# Mutating a nanobody against a BrnT family toxin

The target is a BrnT family toxin, or possibly one domain of it: MKFEWDENKRRANIRKHGVDFVDAASIFDGDVVVILDDRFEYGEARYIAFGLLRGKSIKVIVVAYTERGGNVRIISARKALKHEESFYFEQIAD

The starting binder is a nanobody of 116 residues: EVQLVESGGGLVQPGRSLTLSCAASGFTVSSRFMGWYRQAPGKQRELVAAILGEGTSLADSVKGRFTISRDNAKNSIYLQMNSLRPEDTALYYCAALSWDSEQDYWGQGTQVTVSS

Predicted starting complex, target first:
């Protein structure tokens, strides 16, 4: 699985959310929950992935992405809200 | 204008069932993180059930008794409540919750009272 992103967006995401896209990409090595994001007509399929980010502490993060030529293009990444965290653990409980 | 309108509450005896409905307008329920919350007098509001995409979740206190579902054609979500107990007595709210910088929206609530 190959990843790409806009470098300016990566730096902005660190400032705004405290999550580096480099680290966010690691959730795809574990148990992820993926939802098709059809809230708007984006012109391309957009997805939301919930997964565990490992570090000093383990936390659930939410990653917005698209697929471009077989690559995962990361758009944003942030810490999960409480209801999102509960949802994630319910889906992977086996 | 975004609206969430709950219905189906009432007074019921313990062990009975109720179905709560939430009709949404101003957005599509299938594209949002939707949930049911409840608040009993003197207690904090708690998440009862949530639905997103094909996934659902339930609070431990209602597992095996409650089910959440969605009808995209009616732009509605439902909470099926079986084997009701007095401790289920609360004001039940339908909510469209944020999951990507979107604003939360809440209904006005529907009262469920379980009493012998």
């Amino acid at each position: 699985m190959k990843f790409e992103w806009d470098e300016n967006k990566r730096r902005a995401n660190i400032r705004k959310h405290g999550v580096d896209f480099v680290d966010a990409a690691s959730i795809f090595d574990g148990d992820v929950v993926v939802i098709l994001d059809d809230r708007f007509e984006y012109g391309e399929a957009r997805y939301i992935a919930f997964g565990l980010l490992r570090g000093k502490s383990i936390k659930v993060i939410v990653v917005a992405y698209t697929e471009r030529g077989g690559n995962v293009r990361i758009i944003s990444a942030r810490k999960a809200l409480k209801h999102e965290e509960s949802f994630y653990f319910e889906q992977i409980a086996d | 204008e975004v609206q969430l309108v709950e219905s189906g509450g009432g007074l019921v005896q313990p062990g009975r069932s109720l179905t709560l409905s939430c009709a949404a307008s101003g957005f599509t329920v299938s594209s949002r993180f939707m949930g049911w919350y409840r608040q009993a007098p003197g207690k904090q509001r708690e998440l009862v059930a949530a639905i997103l995409g094909e996934g659902t979740s339930l609070a431990d206190s209602v597992k095996g008794r409650f089910t959440i579902s969605r009808d995209n054609a009616k732009n509605s979500i439902y909470l099926q409540m079986n084997s009701l107990r007095p401790e289920d007595t609360a004001l039940y709210y339908c909510a469209a919750l944020s999951w990507d910088s979107e604003q939360d929206y809440w209904g006005q609530g529907t009262q469920v009272t379980v009493s012998s």

The site spans a helical surface of the target (H83, E84, F87, E90, Q91), strand residues (I35, I48, F50, R78) and the loop residue R39. All three binding loops of the nanobody, CDR1 to CDR3, touch it. Residues are numbered sequentially along each chain, without an antibody numbering scheme.

All structures and binding effects here are calculated, and only experiments could confirm them.

## 1. G55→L

G55→L, in CDR2, is predicted to impair binding. The glycine only grazes target F87 and Q91. Leucine offers more nonpolar surface, but the mutant has no reliable pose to explain the loss, and the starting design stays.

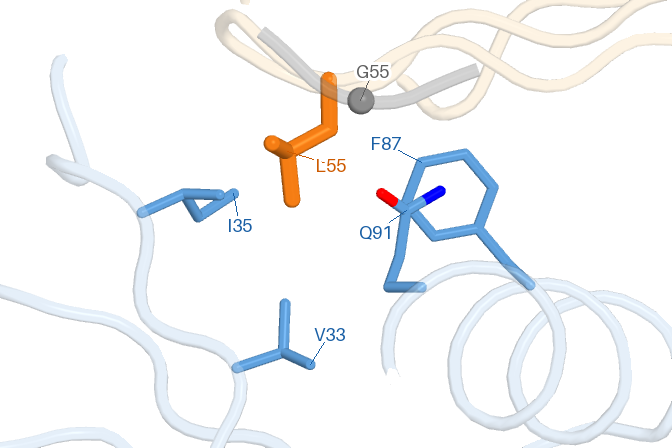
G55→L near target V33, I35, F87 and Q91, with the old residue gray, the new one orange and target residues blue. In every panel, a dashed line is a polar contact in that particular model; the discussion ignores those that don't recur across predictions.

## 2. F33→S + G53→T + S98→N

Computed binding goes down sharply with F33→S + G53→T + S98→N. Binder F33 rests against target H83, E84 and F87, while binder G53 skims target I35 and binder S98 has a backbone hydrogen bond with target H83. Losing the aromatic ring is a plausible cost, although the mutant cannot be placed with confidence.

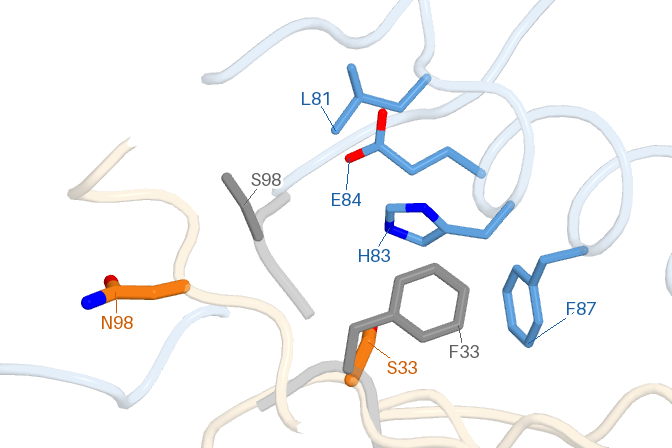
F33→S and S98→N laid onto the earlier pose, near target H83, E84 and F87.

## 3. G55→L + L97→H

G55→L + L97→H comes out behind the starting design in the prediction. The original L97, in CDR3, lies against target H83. The new pose is uncertain, and since G55→L also loses alone, this says little about histidine.

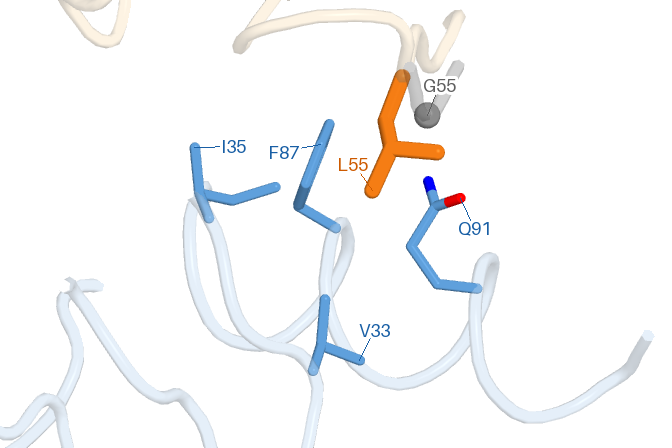
G55→L beside target V33, I35, F87 and Q91.

## 4. F33→L + G53→P + D100→E

The calculation strongly disfavors F33→L + G53→P + D100→E. These mutations remove the ring at 33, constrain the CDR2 backbone and lengthen the acid that forms a salt bridge with target R39. No dependable pose shows which matters.

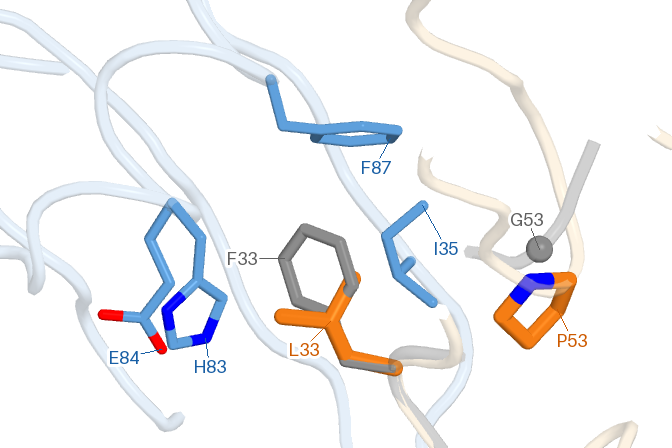
F33→L and G53→P laid onto the earlier pose, near target I35, H83, E84 and F87.

## 5. T56→G

T56→G is expected to reduce affinity greatly. In CDR2, T56 has a backbone hydrogen bond with target Q91. Glycine retains the backbone atoms but is far more flexible, so threonine may help hold the loop in shape. The mutant's own contacts are unresolved.

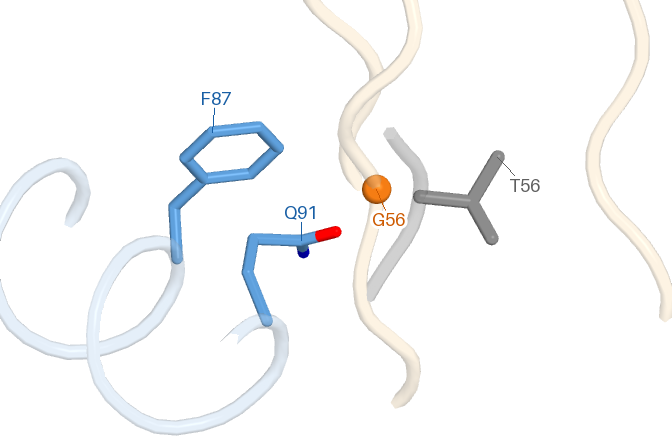
T56→G laid onto the earlier pose, beside target F87 and Q91.

## 6. L97→H + W99→L + S101→G

L97→H + W99→L + S101→G, all in CDR3, is expected to enhance affinity greatly and becomes the best design so far.

Histidine keeps the contact with target H83, now through a polar ring. The bulky W99 touches target I35, R39, I48 and E84, whereas leucine sits against target D37 and I48 and retains the backbone hydrogen bond with target R78. G101 brushes target R78 and L81, where serine has no lasting contact.

Binder D100 also gains a backbone hydrogen bond with target R78, though binder R32 approaches the like-charged target R39. A slimmer, more flexible loop may settle better against the strand, but no single mutation can be credited.

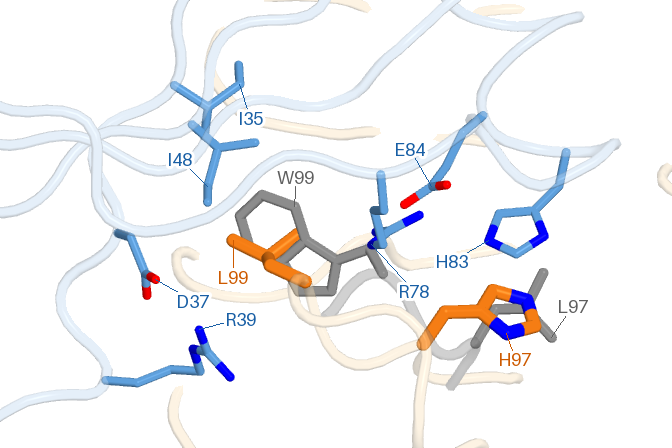
W99→L and L97→H among target I35, D37, R39, I48, R78, H83 and E84.

## 7. G55→Y

G55→Y leaves computed binding about the same and is not kept. Tyrosine reaches well beyond glycine, covering target V33, I35, F87 and Q91, and binder A50 now meets target F87. Extra contact alone evidently does not guarantee a gain.

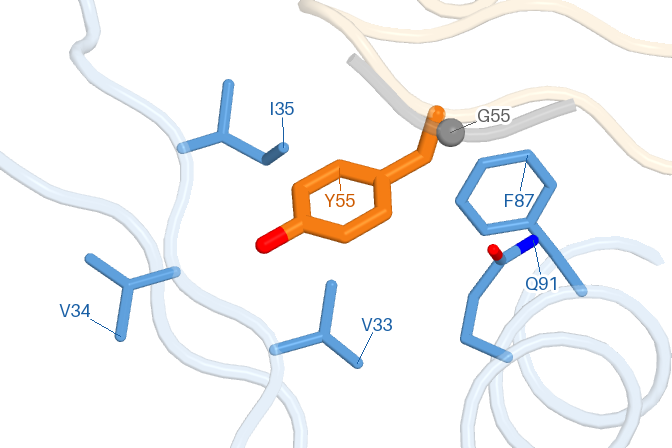
G55→Y beside target V33, I35, F87 and Q91.

## 8. G55→A + S57→P + E102→D

G55→A + S57→P + E102→D falls far behind in the prediction. In the best design so far, S57 touches target E90 and E102 forms a salt bridge with target K16. Proline may distort CDR2 and the shorter aspartate may lack reach, but there is no trustworthy pose to check.

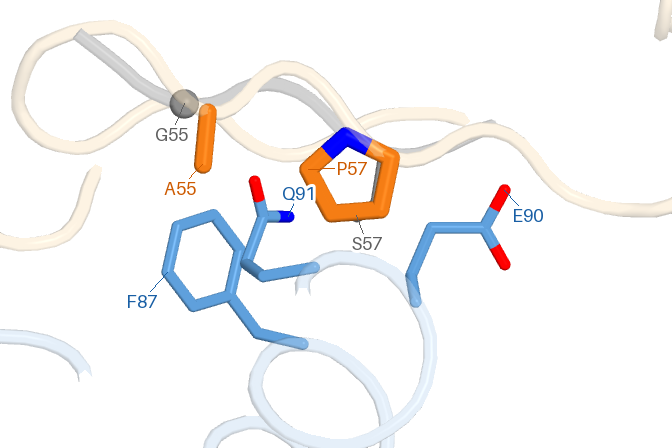
S57→P and G55→A laid onto the earlier pose, near target F87, E90 and Q91.

## 9. T56→G + H97→L + G101→S

T56→G + H97→L + G101→S is predicted to impair binding severely. It undoes two mutations of mutant 6, beside target H83 and R78, and the binder's placement becomes unclear. T56→G, beside target Q91, is already costly alone, so the reversals cannot be judged here.

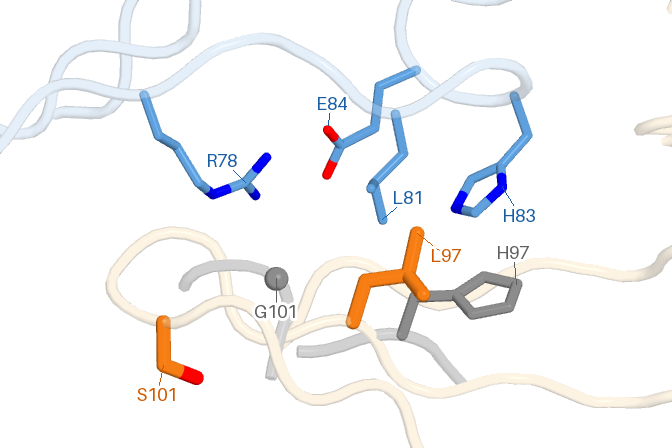
H97→L and G101→S near target R78, L81, H83 and E84.

## 10. S57→A

Computed binding goes up with S57→A, which joins the best design so far. Alanine keeps serine's contact with target E90 and adds target F87. Dropping the hydroxyl probably suits this CDR2 position because a methyl group is easier to bury beside an aromatic ring.

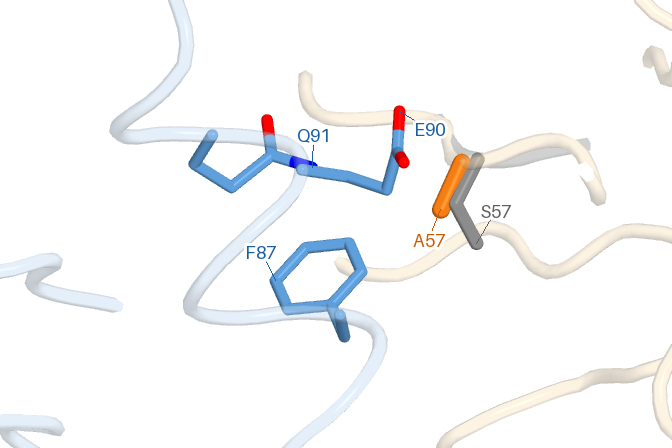
S57→A beside target F87, E90 and Q91.

## 11. F33→Q + L52→A

F33→Q + L52→A is heavily disfavored by the calculation. Both original residues press against target F87, and binder L52 also covers target I35 and F50. A polar amide and a short methyl likely strip away this hydrophobic packing, and no convincing pose emerges.

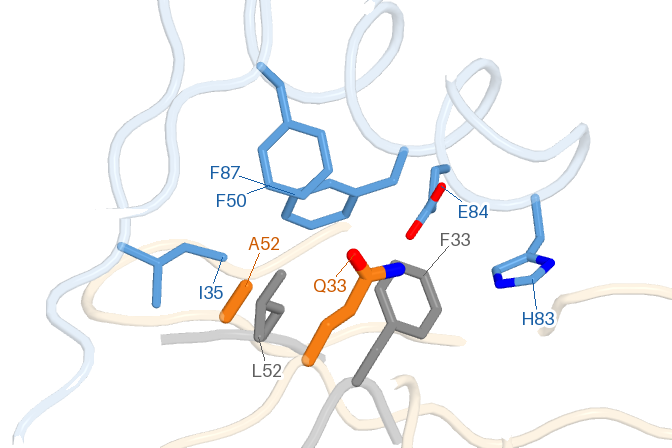
F33→Q and L52→A near target I35, F50, H83, E84 and F87.

## 12. A57→S + H97→L

A57→S + H97→L is expected to reduce affinity greatly. Serine touches target F87 but loses target E90. Leucine still meets target H83, yet binder D100 loses its backbone hydrogen bond with target R78. The drop exceeds the gain from S57→A, suggesting that H97 also contributes.

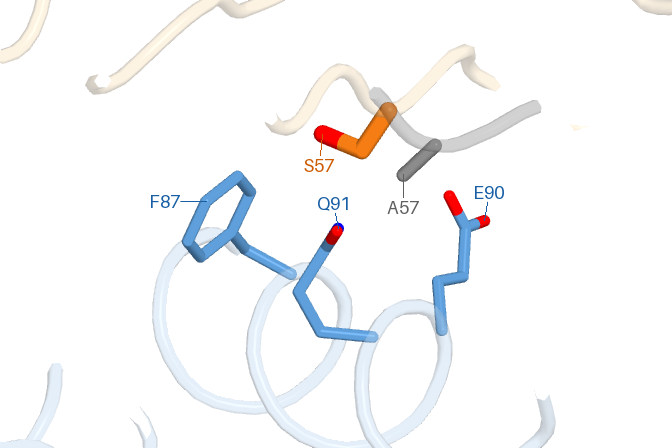
A57→S beside target F87, E90 and Q91.

## 13. R32→E + H97→L + Q103→S

R32→E + H97→L + Q103→S comes out far behind in the prediction. Binder R32 only skims target R39, and binder Q103 has no stable contact. An acid might seem to suit that target arginine, but the mutant also gives up H97, and its uncertain pose leaves the cause open.

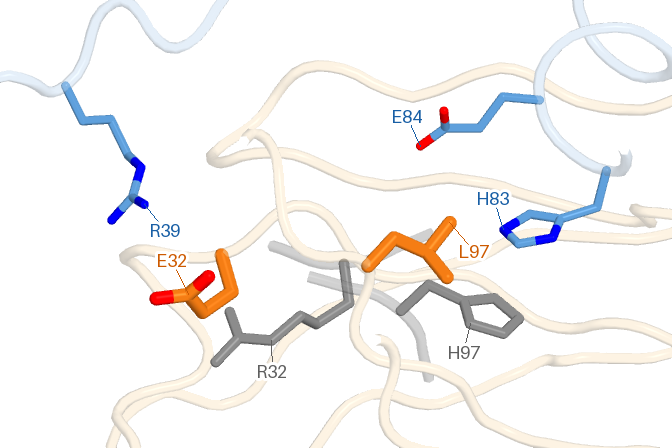
H97→L and R32→E near target R39, H83 and E84.

## 14. S31→K + F33→L + H97→T

Computed binding drops steeply with S31→K + F33→L + H97→T, and the nanobody adopts a different pose. Position 31 loses target R39, which could repel lysine. L33 lands on target I58, K59 and F89, while T97 just reaches target I58. Both positions have left target H83, and the new contacts apparently do not compensate.

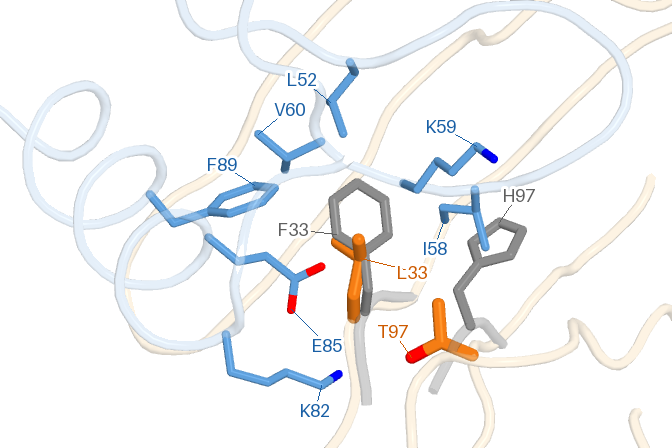
F33→L and H97→T, with the old binder laid onto the new pose, near target I58, K59 and F89.

## 15. R32→Q + D100→W + E102→D

R32→Q + D100→W + E102→D is predicted to impair binding greatly. Tryptophan spreads over target I48, V62, V63, A64, S76 and R78, but lacks aspartate's backbone hydrogen bond with target R78. Q32 still grazes target R39, while D102 loses a faint contact with target K16. Binder S31 gains a hydrogen bond to target D38, and binder L99 leaves target D37. The lost backbone bond may outweigh the added packing.

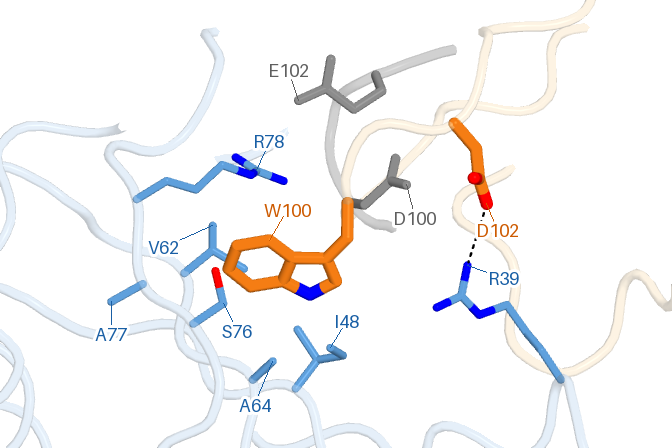
D100→W and E102→D near target R39, I48, V62, A64, S76 and R78.

## 16. R32→Y + G55→L

R32→Y + G55→L is favored by the calculation and becomes the best design so far. Leucine turns glycine's glancing contact into packing against target I35, F87 and Q91. Y32 makes no steady contact, but removes a positive charge near target R39. Binder A50 gains target F87 and binder S31 hydrogen-bonds to target D38, while binder L99 loses target D37.

G55→L loses in the starting design, so either its effect depends on the surrounding sequence or R32→Y supplies the gain.

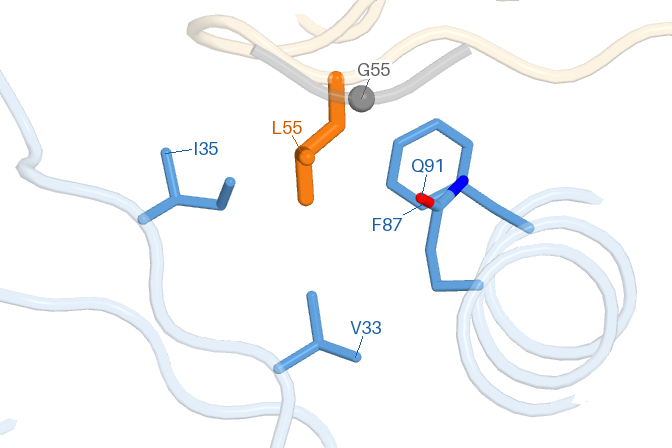
G55→L among target V33, I35, F87 and Q91.

## 17. L52→H

L52→H is expected to reduce affinity sharply. Histidine touches the same target residues as leucine (I35, F50 and F87), but burying a polar ring in this greasy patch is probably costly. Binder L99 also shifts from target I48 to D37.

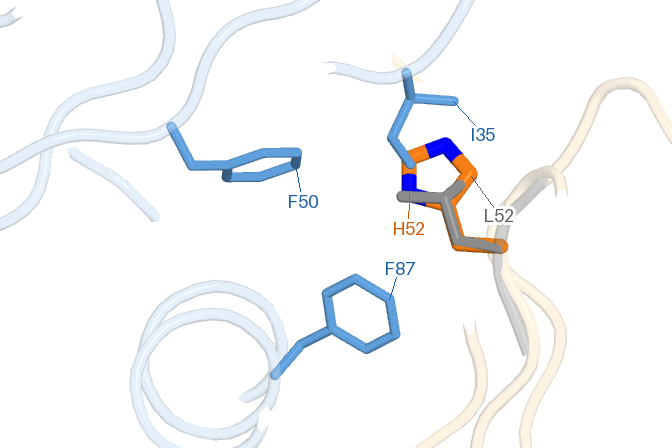
L52→H against target I35, F50 and F87.

## 18. S30→T

S30→T, in CDR1, comes out about level in the prediction and is not kept. Threonine hydrogen-bonds to target D38, which serine scarcely reaches. Competition from water may leave that bond little net value.

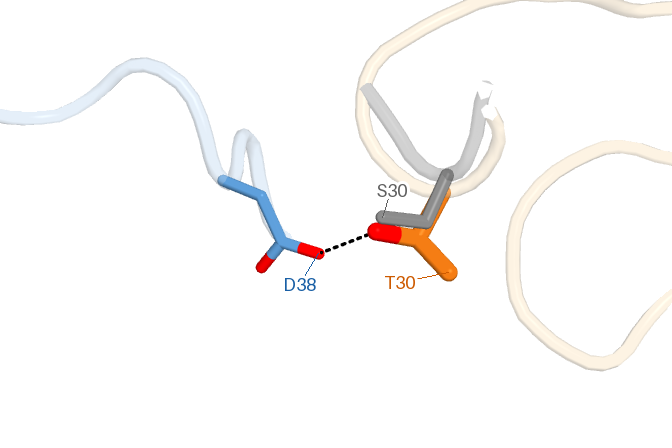
S30→T beside target D38.

## The final design and what the target favors

Mutant 16 is the best overall, with a confidently modelled interface and predicted binding far better than the starting design's. It carries R32→Y + G55→L + S57→A + L97→H + W99→L + S101→G.

Its sequence is: EVQLVESGGGLVQPGRSLTLSCAASGFTVSSYFMGWYRQAPGKQRELVAAILGELTALADSVKGRFTISRDNAKNSIYLQMNSLRPEDTALYYCAAHSLDGEQDYWGQGTQVTVSS

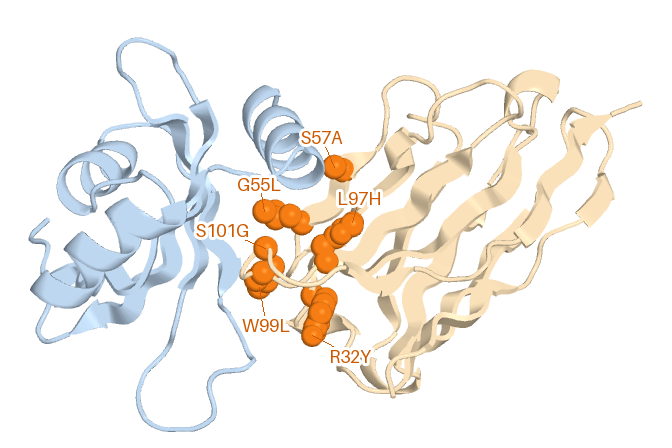
The final complex, with the target pale blue, the binder pale orange and side chains that differ from the start as orange spheres.

The predictions favor nonpolar cover over target F87 and neighboring I35 and F50. The binder supplies it with aromatic F33, aliphatic L52 and small A50 and A57, joined by L55 in the final sequence. They also favor histidine at binder 97 against target H83, in a CDR3 with L99 on target I48 and glycine at 101.

Polar contacts surround this packing. Backbone hydrogen bonds link binder T56 to target Q91, and binder L99 and D100 to target R78. Binder S31 hydrogen-bonds to target D38, and salt bridges join binder K63 to target E90 and binder E102 to target K16.

The clearest predicted liabilities are a polar ring at binder 52 and glycine at 56. Every combination that replaces binder F33, H97 or D100 also falls far behind. The calculations favor keeping these anchors and matching their chemistry to the site over simply adding contacts.